# Reading a mixed surface: a nanobody against Gar1

A surface that mixes nonpolar side chains with acids and bases poses a chemical problem: a binder must shield the nonpolar groups from water without stranding the charges beside them. The target here, the H/ACA RNA-protein complex component Gar1 from the Asgard archaea, presents such a surface to a nanobody. All structures and binding outcomes described here are computed, not measured.

Target sequence: MERERIKKLGAVEYFTDLGHAIVHDPPKLPKIGSNVVTERMEHIGKIADIFGPVKSPYVSIRIKPQYKETIEVDTTLYVIDRKPPNVRQRKKSYSHKYSKAIKK

Starting nanobody: QVQLVESGGGLVQAGGSLRLSCGASGTTFSPNAMGWYRQASGKQRELVASILGNTIADYADSVKGRFTISRDNAKNTVYLQMNSLKPEDTAVYYCKAGFVINDESYDYWGQGTQVTVSS

Predicted starting complex, target first:
Amino acid sequence: MERERIKKLGAVEYFTDLGHAIVHDPPKLPKIGSNVVTERMEHIGKIADIFGPVKSPYVSIRIKPQYKETIEVDTTLYVIDRKPPNVRQRKKSYSHKYSKAIKK
Amino acid sequence: QVQLVESGGGLVQAGGSLRLSCGASGTTFSPNAMGWYRQASGKQRELVASILGNTIADYADSVKGRFTISRDNAKNTVYLQMNSLKPEDTAVYYCKAGFVINDESYDYWGQGTQVTVSS
């Protein structure tokens, strides 16, 4: 079973007028839509956009309403991979008819 | 159904050590994070230590330098090494496992294990 990957995004630099958190120049570019968590595994939102200079991009994170008062400048954020690294395992699609549905 | 089973609690003299363990079962997914919380009689449950992934640990100030959180290679068991125990560490210790699956977050809790530190 492929392990889920946790990647450091970086510390919040500032917030936009819409309440998005901004992280500048992450070590590795995240995928838009990826889930964002704090060090304590608070599921605060998702990657919304990537913008700015190619060599020094900015990443925008849409913050859930319940976390707007909790997240501060300098809070370190992490990304959970949305898909496993081996997303193209065609043989799994044959056998996955027996997989259990993921519960909410 | 995810199940968390704590072990390793008990009675220990001040200055002693205990090692708590918690295994997660009933899931095909490894928890994205695991942690330990404690609740002393008459007090609110508080975070003791958490580990995101396998390496990103955070600790309550009251336990830094004395307690160490870690996970096994399979990431389905979490440990809390408690050294230099004090009477104020007396509490029920709860294991927590956190998941993010299909953009939804899930938290599961163990039933707790008593740690009592005598002076």

Numbering runs sequentially along each chain and follows no antibody scheme. At the start, the binder's CDR1 loop rests on target Met41 and Ile80, CDR2 covers a patch including Ile6, Glu39 and Tyr78, and CDR3 reaches Asn35, His43 and Lys46.

## Facing the target's Glu39 to His43 loop

The first round changes binder glycine 98 to arginine, and the variant is predicted to bind far less strongly than the starting design. Gly98, in CDR3, only grazes target Met41, and with arginine the model finds no reliable binding arrangement. A long, charged side chain is probably hard to accommodate here.

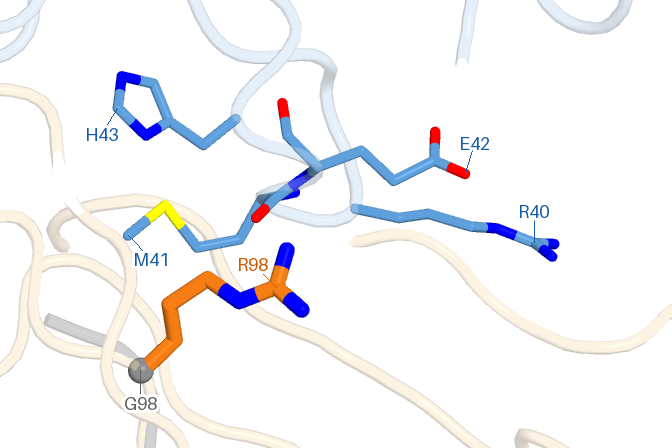
Glycine 98 (gray) to arginine (orange), with the variant laid onto the earlier pose beside target Arg40, Met41, Glu42 and His43 (blue). These views use one predicted model apiece and draw its polar contacts as dashes; some don't hold up in repeat predictions, and the text doesn't count them.

Should binder serine 50 be changed to alanine, recognition of the target is expected to deteriorate sharply. This CDR2 serine makes only faint contact with target Glu39 and Arg40, yet the variant cannot be placed with confidence. Alanine removes just the hydroxyl, which suggests a hydrogen-bonding role for that group.

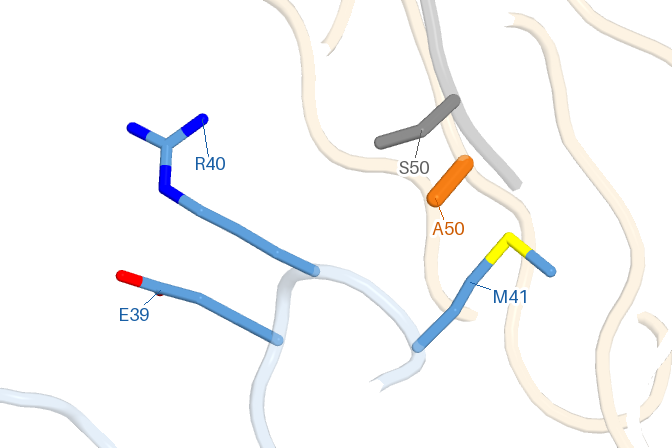
Serine 50 to alanine, beside target Glu39, Arg40 and Met41.

## CDR2 and the patch around target Tyr78

If the binder takes on aspartate 58 to phenylalanine, its predicted engagement with the target is enhanced. Asp58 forms a salt bridge with target Arg40 but also lies against the like-charged Glu39. Phe58 rests on target Glu39 and Tyr78, and the nanobody adopts a different pose. Relief of repulsion and a new aromatic contact plausibly outweigh the lost salt bridge. The mutation is carried forward.

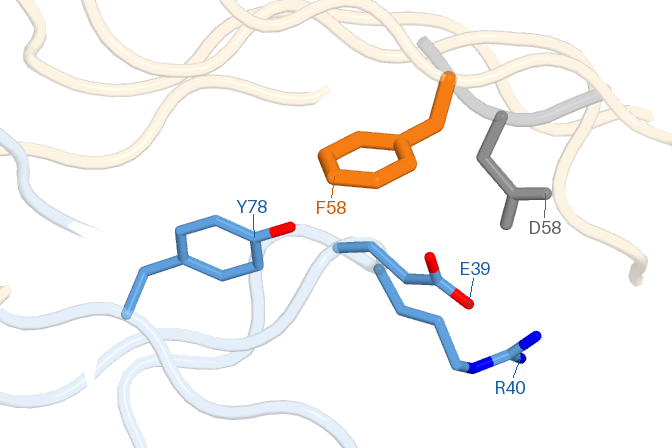
Aspartate 58 to phenylalanine, with target Glu39, Arg40 and Tyr78.

Changing binder leucine 52 to threonine signals a large loss of predicted affinity. In the best design so far, Leu52 lies against target Ile6 and Tyr78, whereas threonine yields no dependable complex. The shorter, more polar side chain probably cannot cover this nonpolar patch.

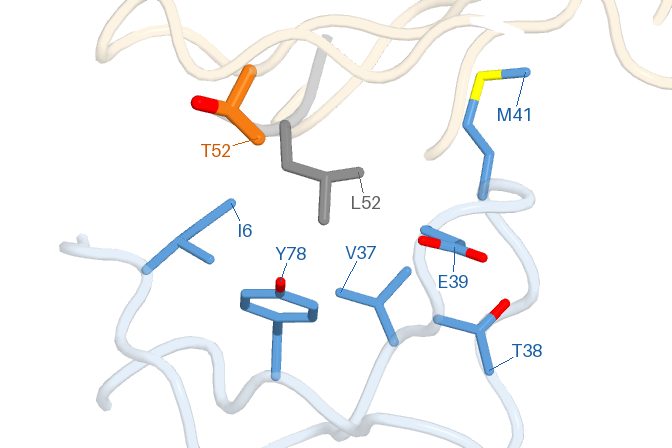
Leucine 52 to threonine, with the variant laid onto the earlier pose near target Ile6, Glu39 and Tyr78.

Phenylalanine 58 to methionine, within the binder's CDR2, disfavors modelled binding. Met58 keeps the contact with target Glu39 but loses Tyr78. Nonpolar character alone seems insufficient, perhaps because a flexible chain fits less well than a flat ring.

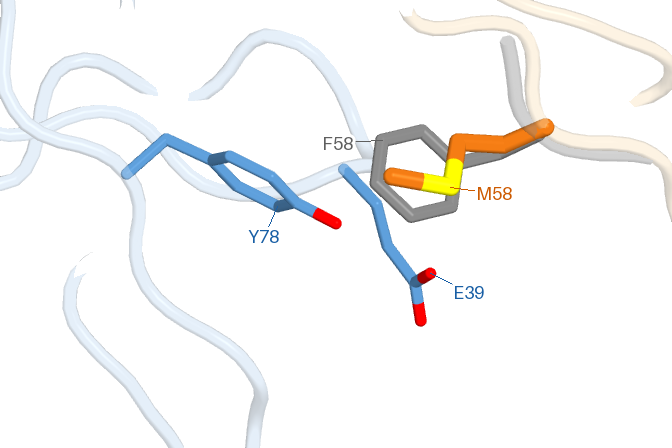
Phenylalanine 58 to methionine, with the old binder laid onto the new pose beside target Glu39 and Tyr78.

For binder phenylalanine 58 to tyrosine, the computed effect on binding is unfavorable. Tyr58 also retains target Glu39 without Tyr78. The pose shifts, breaking hydrogen bonds from binder Lys96 to the target Met41 backbone and from binder Ser105 to target Lys64. The added hydroxyl apparently keeps the ring from seating as before, so Phe58 stays.

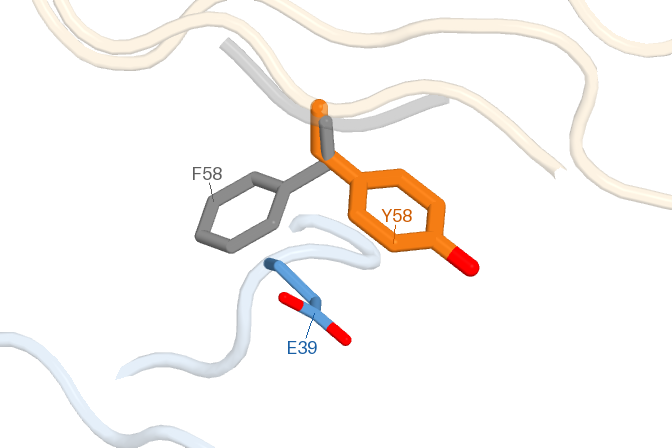
Phenylalanine 58 to tyrosine, with the old binder laid onto the new pose beside target Glu39.

## CDR3 beside target His43

With binder aspartate 107 changed to leucine, the variant is predicted to bind far less strongly than the best design so far. Both side chains merely brush target Met41 and His43, and leucine also brushes Tyr67. The more telling change lies elsewhere: binder Lys96 loses its hydrogen bond to the target Met41 backbone, suggesting an indirect role for Asp107.

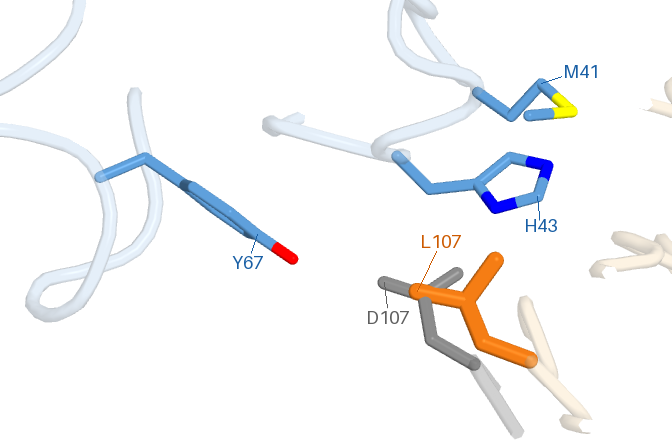
Aspartate 107 to leucine, near target Met41, His43 and Tyr67.

Should binder valine 100 be changed to tyrosine, predicted recognition deteriorates. Val100 sits against target Asn35 and Ile80. Tyrosine keeps these partners and adds Val37 and His43, but binder Phe58 parts from target Tyr78. The larger ring may gain its local contacts at the expense of the fit elsewhere.

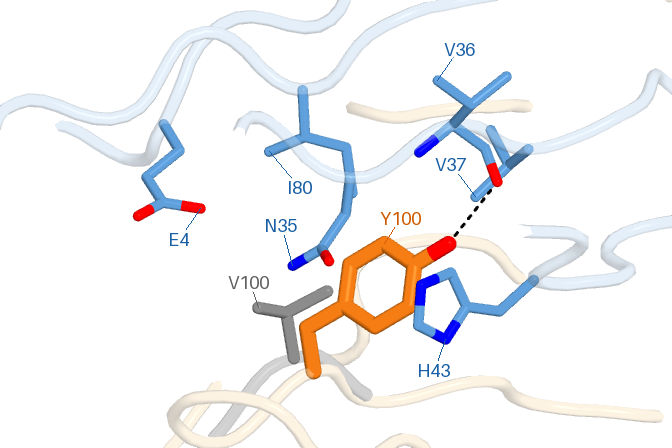
Valine 100 to tyrosine, among target Asn35, Val37, His43 and Ile80.

## CDR1 over target Met41

If the binder takes on glycine 35 to proline, its engagement is expected to be severely impaired. Gly35 scarcely reaches target Met41, and the proline variant has no reliably predicted pose. Proline restricts the backbone and removes an amide hydrogen, so the cause may be distortion of the nanobody itself.

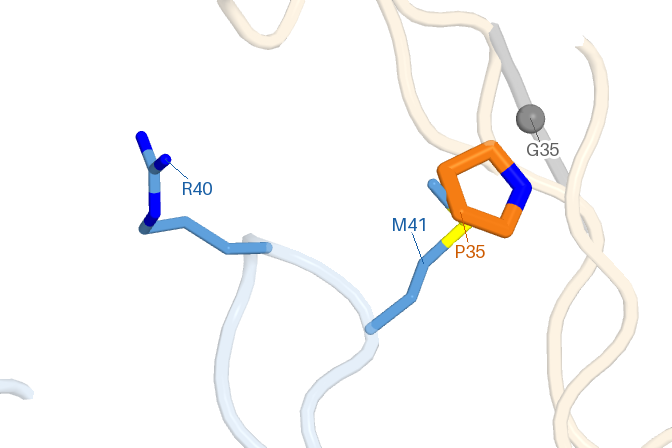
Glycine 35 to proline, with the variant laid onto the earlier pose beside target Arg40 and Met41.

Binder alanine 33 to glycine points to a loss of computed affinity. Ala33 rests on target Met41, which glycine hardly reaches. The pose shifts, separating binder Tyr37 from target Met41 and binder Phe58 from target Tyr78, and binder Lys96 loses its hydrogen bond to the target backbone. A single methyl group thus seems to help seat the wider interface.

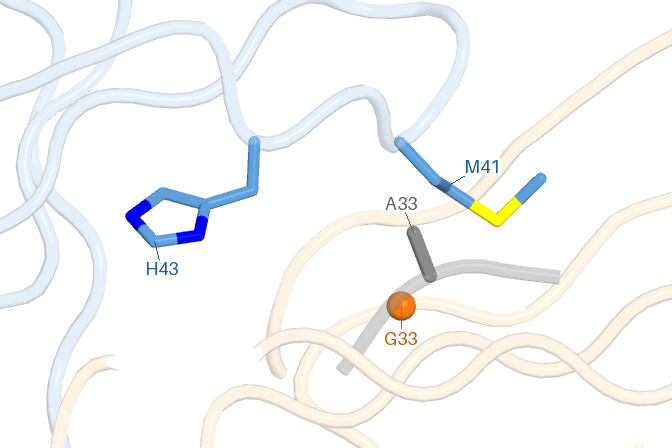
Alanine 33 to glycine, beside target Met41 and His43.

## The base of CDR3

Aspartate 107 to glycine, in the binder's CDR3, strongly disfavors predicted binding. The light contacts with target Met41 and His43 give way to no consistent contact at all. The nanobody shifts, its Phe58 leaves target Tyr78, and its Lys96 no longer bonds to the target Met41 backbone.

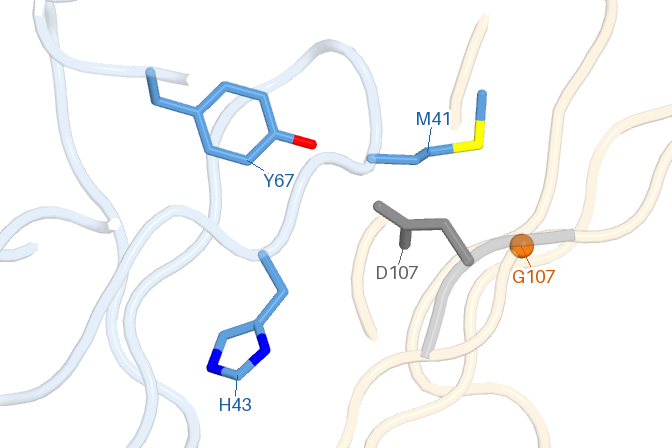
Aspartate 107 to glycine, with target Met41, His43 and Tyr67.

For binder aspartate 107 to asparagine, the modelled effect on binding is unfavorable, though less so than for leucine or glycine. Asn107 grazes target Met41 but no longer His43. In the shifted pose, binder Ile56 gains target Lys7, while the same Phe58 and Lys96 interactions are lost as with glycine.

Every replacement tried for Asp107 removes a negative charge and costs the Lys96 hydrogen bond. One inference is that the carboxylate positions this lysine from within the binder, and that the similarly shaped asparagine disturbs the arrangement least.

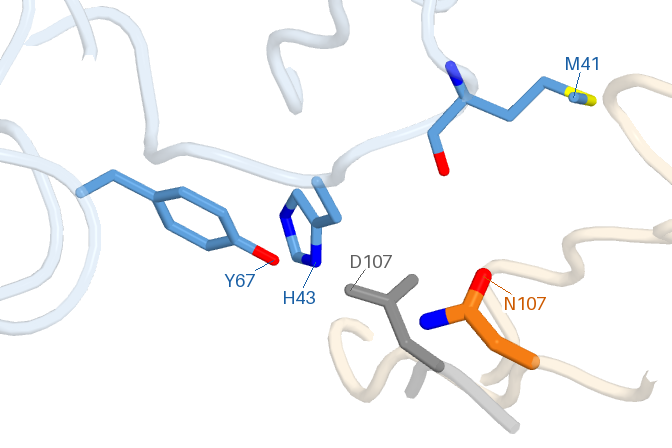
Aspartate 107 to asparagine, near target Met41, His43 and Tyr67.

The next round changes binder glycine 98 to phenylalanine, and the variant is predicted to bind more strongly than the best design so far. Where glycine only skims target His43, the ring lies against Val37, Met41, Glu42 and His43. As the pose adjusts, binder Leu52 gains target Glu39, binder Asn32 leaves target Ile80, and binder Ser105 loses its hydrogen bond to target Lys64.

The ring appears to fill space that glycine leaves empty. Arginine's poor result may therefore reflect charge or shape more than bulk, although it was tried before Phe58 changed the pose. Phe98 is carried forward alongside Phe58.

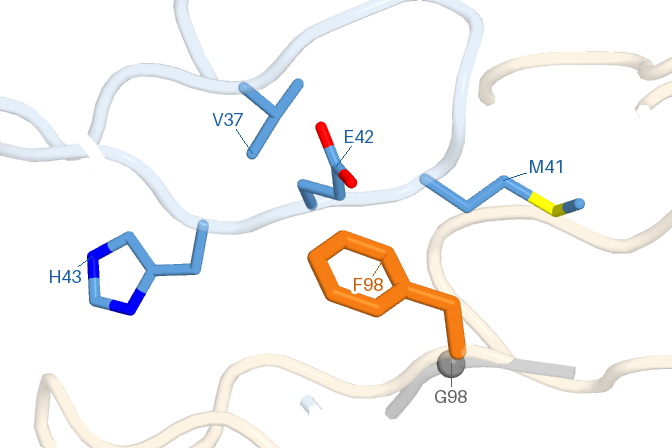
Glycine 98 to phenylalanine, with the old binder laid onto the new pose beside target Val37, Met41, Glu42 and His43.

## Contacts at target Ile6 and Val37

Should binder leucine 52 be changed to isoleucine, recognition is expected to deteriorate. Ile52 keeps leucine's contacts with target Glu39 and Tyr78 but loses Ile6. The pose shifts, and binder Ile56 also loses target Ile6, although binder Asn32 regains target Ile80. Isoleucine and threonine both branch next to the backbone, so this CDR2 position may need leucine's more distant branch.

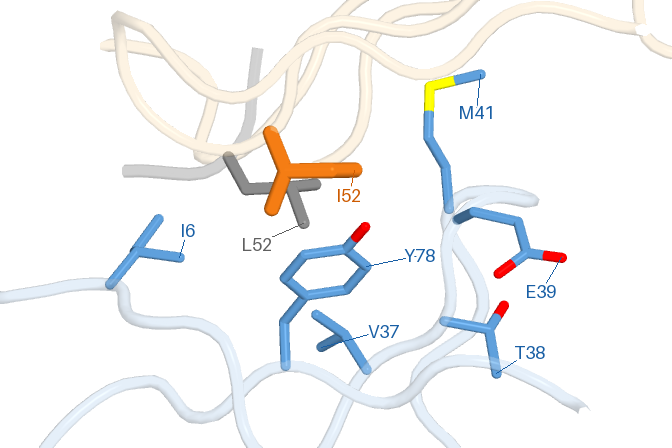
Leucine 52 to isoleucine, near target Ile6, Glu39 and Tyr78.

If the binder takes on phenylalanine 98 to threonine, its predicted engagement is impaired. Thr98 trades the ring's broad contact for a hydrogen bond to the target Met41 backbone, while binder Lys96 loses its own bond to that backbone. In the shifted pose, binder Leu52 leaves target Glu39 and binder Asn32 returns to target Ile80. Exchanging hydrogen bonds seems not to repay the lost packing.

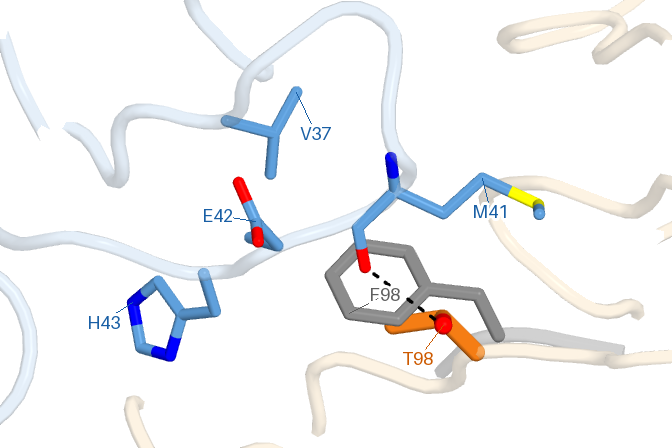
Phenylalanine 98 to threonine, with target Val37, Met41, Glu42 and His43.

## CDR1 near the target's chain ends

Binder phenylalanine 29 to asparagine registers little change in predicted affinity. Phe29 only brushes target Arg3 and His96, and asparagine finds no steady partner. The pose shifts and binder Asn32 meets target Ile80, without evident benefit. The mutation is not kept.

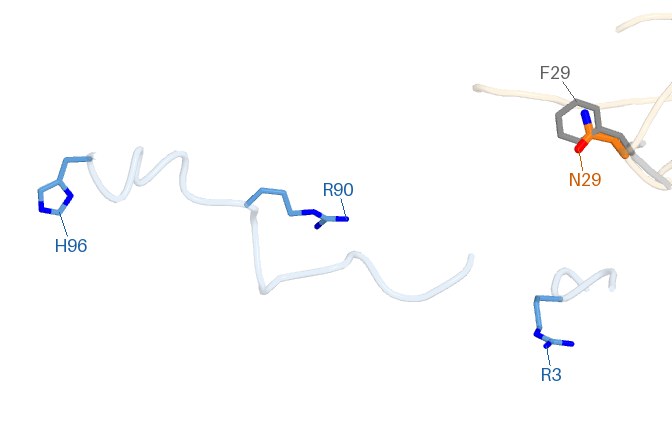
Phenylalanine 29 to asparagine, with target Arg3, Arg90 and His96.

Phenylalanine 29 to tyrosine, in the binder's CDR1, has a roughly neutral influence on modelled binding. Tyr29 exchanges the faint contacts with target Arg3 and His96 for packing against Met1, and binder Asn32 again meets target Ile80. This position appears to contribute little, and Phe29 stays.

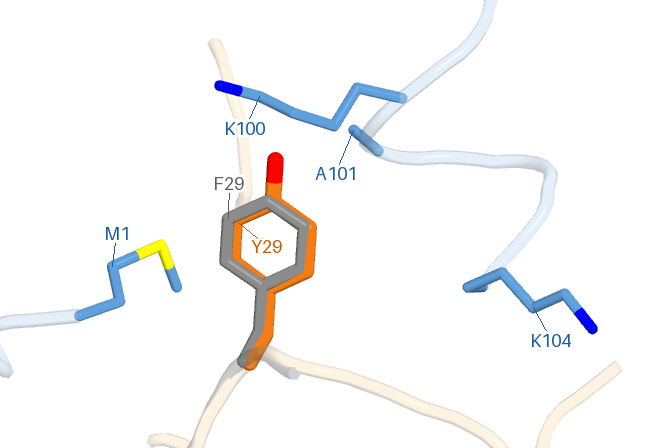
Phenylalanine 29 to tyrosine, with the old binder laid onto the new pose near target Met1, Lys100, Ala101 and Lys104.

## The whole interface

The best design overall combines aspartate 58 to phenylalanine with glycine 98 to phenylalanine. It is predicted to bind far better than the starting nanobody, and its interface is modelled with confidence.

Final nanobody: QVQLVESGGGLVQAGGSLRLSCGASGTTFSPNAMGWYRQASGKQRELVASILGNTIAFYADSVKGRFTISRDNAKNTVYLQMNSLKPEDTAVYYCKAFFVINDESYDYWGQGTQVTVSS

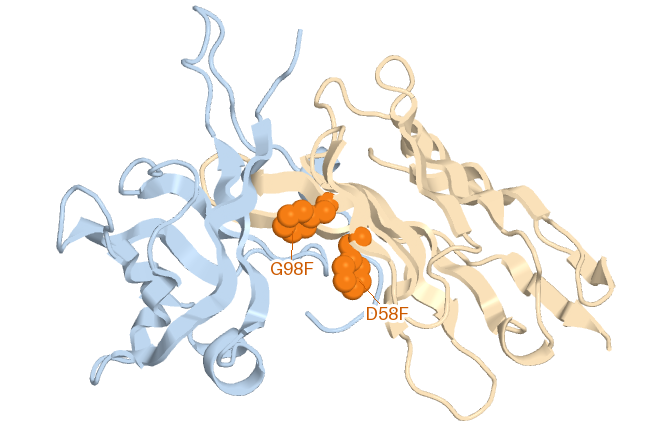
The final complex, with the target pale blue, the binder pale orange and the side chains that differ from the start as orange spheres.

The predictions favor a binder that surrounds target Met41, here with Ala33, Tyr37, Ser50, Lys96 and Phe98. Binder Ser50, Tyr37 and Lys96 also hydrogen-bond to the backbone of target Glu39, Arg40 and Met41, respectively. On one flank, binder Leu52 and Ile56 cover target Ile6 and Tyr78, while binder Phe58 now rests chiefly on target Glu39. On the other, binder Val100 meets target Asn35, His43 and Ile80, and binder Asp103 forms a salt bridge with target Lys46.

Among the binder side chains tried, the predictions favor phenylalanine at 58 and 98, leucine at 52, compact valine at 100 and alanine's methyl at 33. They also favor keeping Gly35, the Ser50 hydroxyl and the Asp107 charge, while position 29 tolerates both polar and aromatic residues. They disfavor an acid, a flexible chain or a hydroxylated ring at 58, arginine or threonine at 98, branching next to the backbone at 52, a bulky ring at 100 and proline at 35.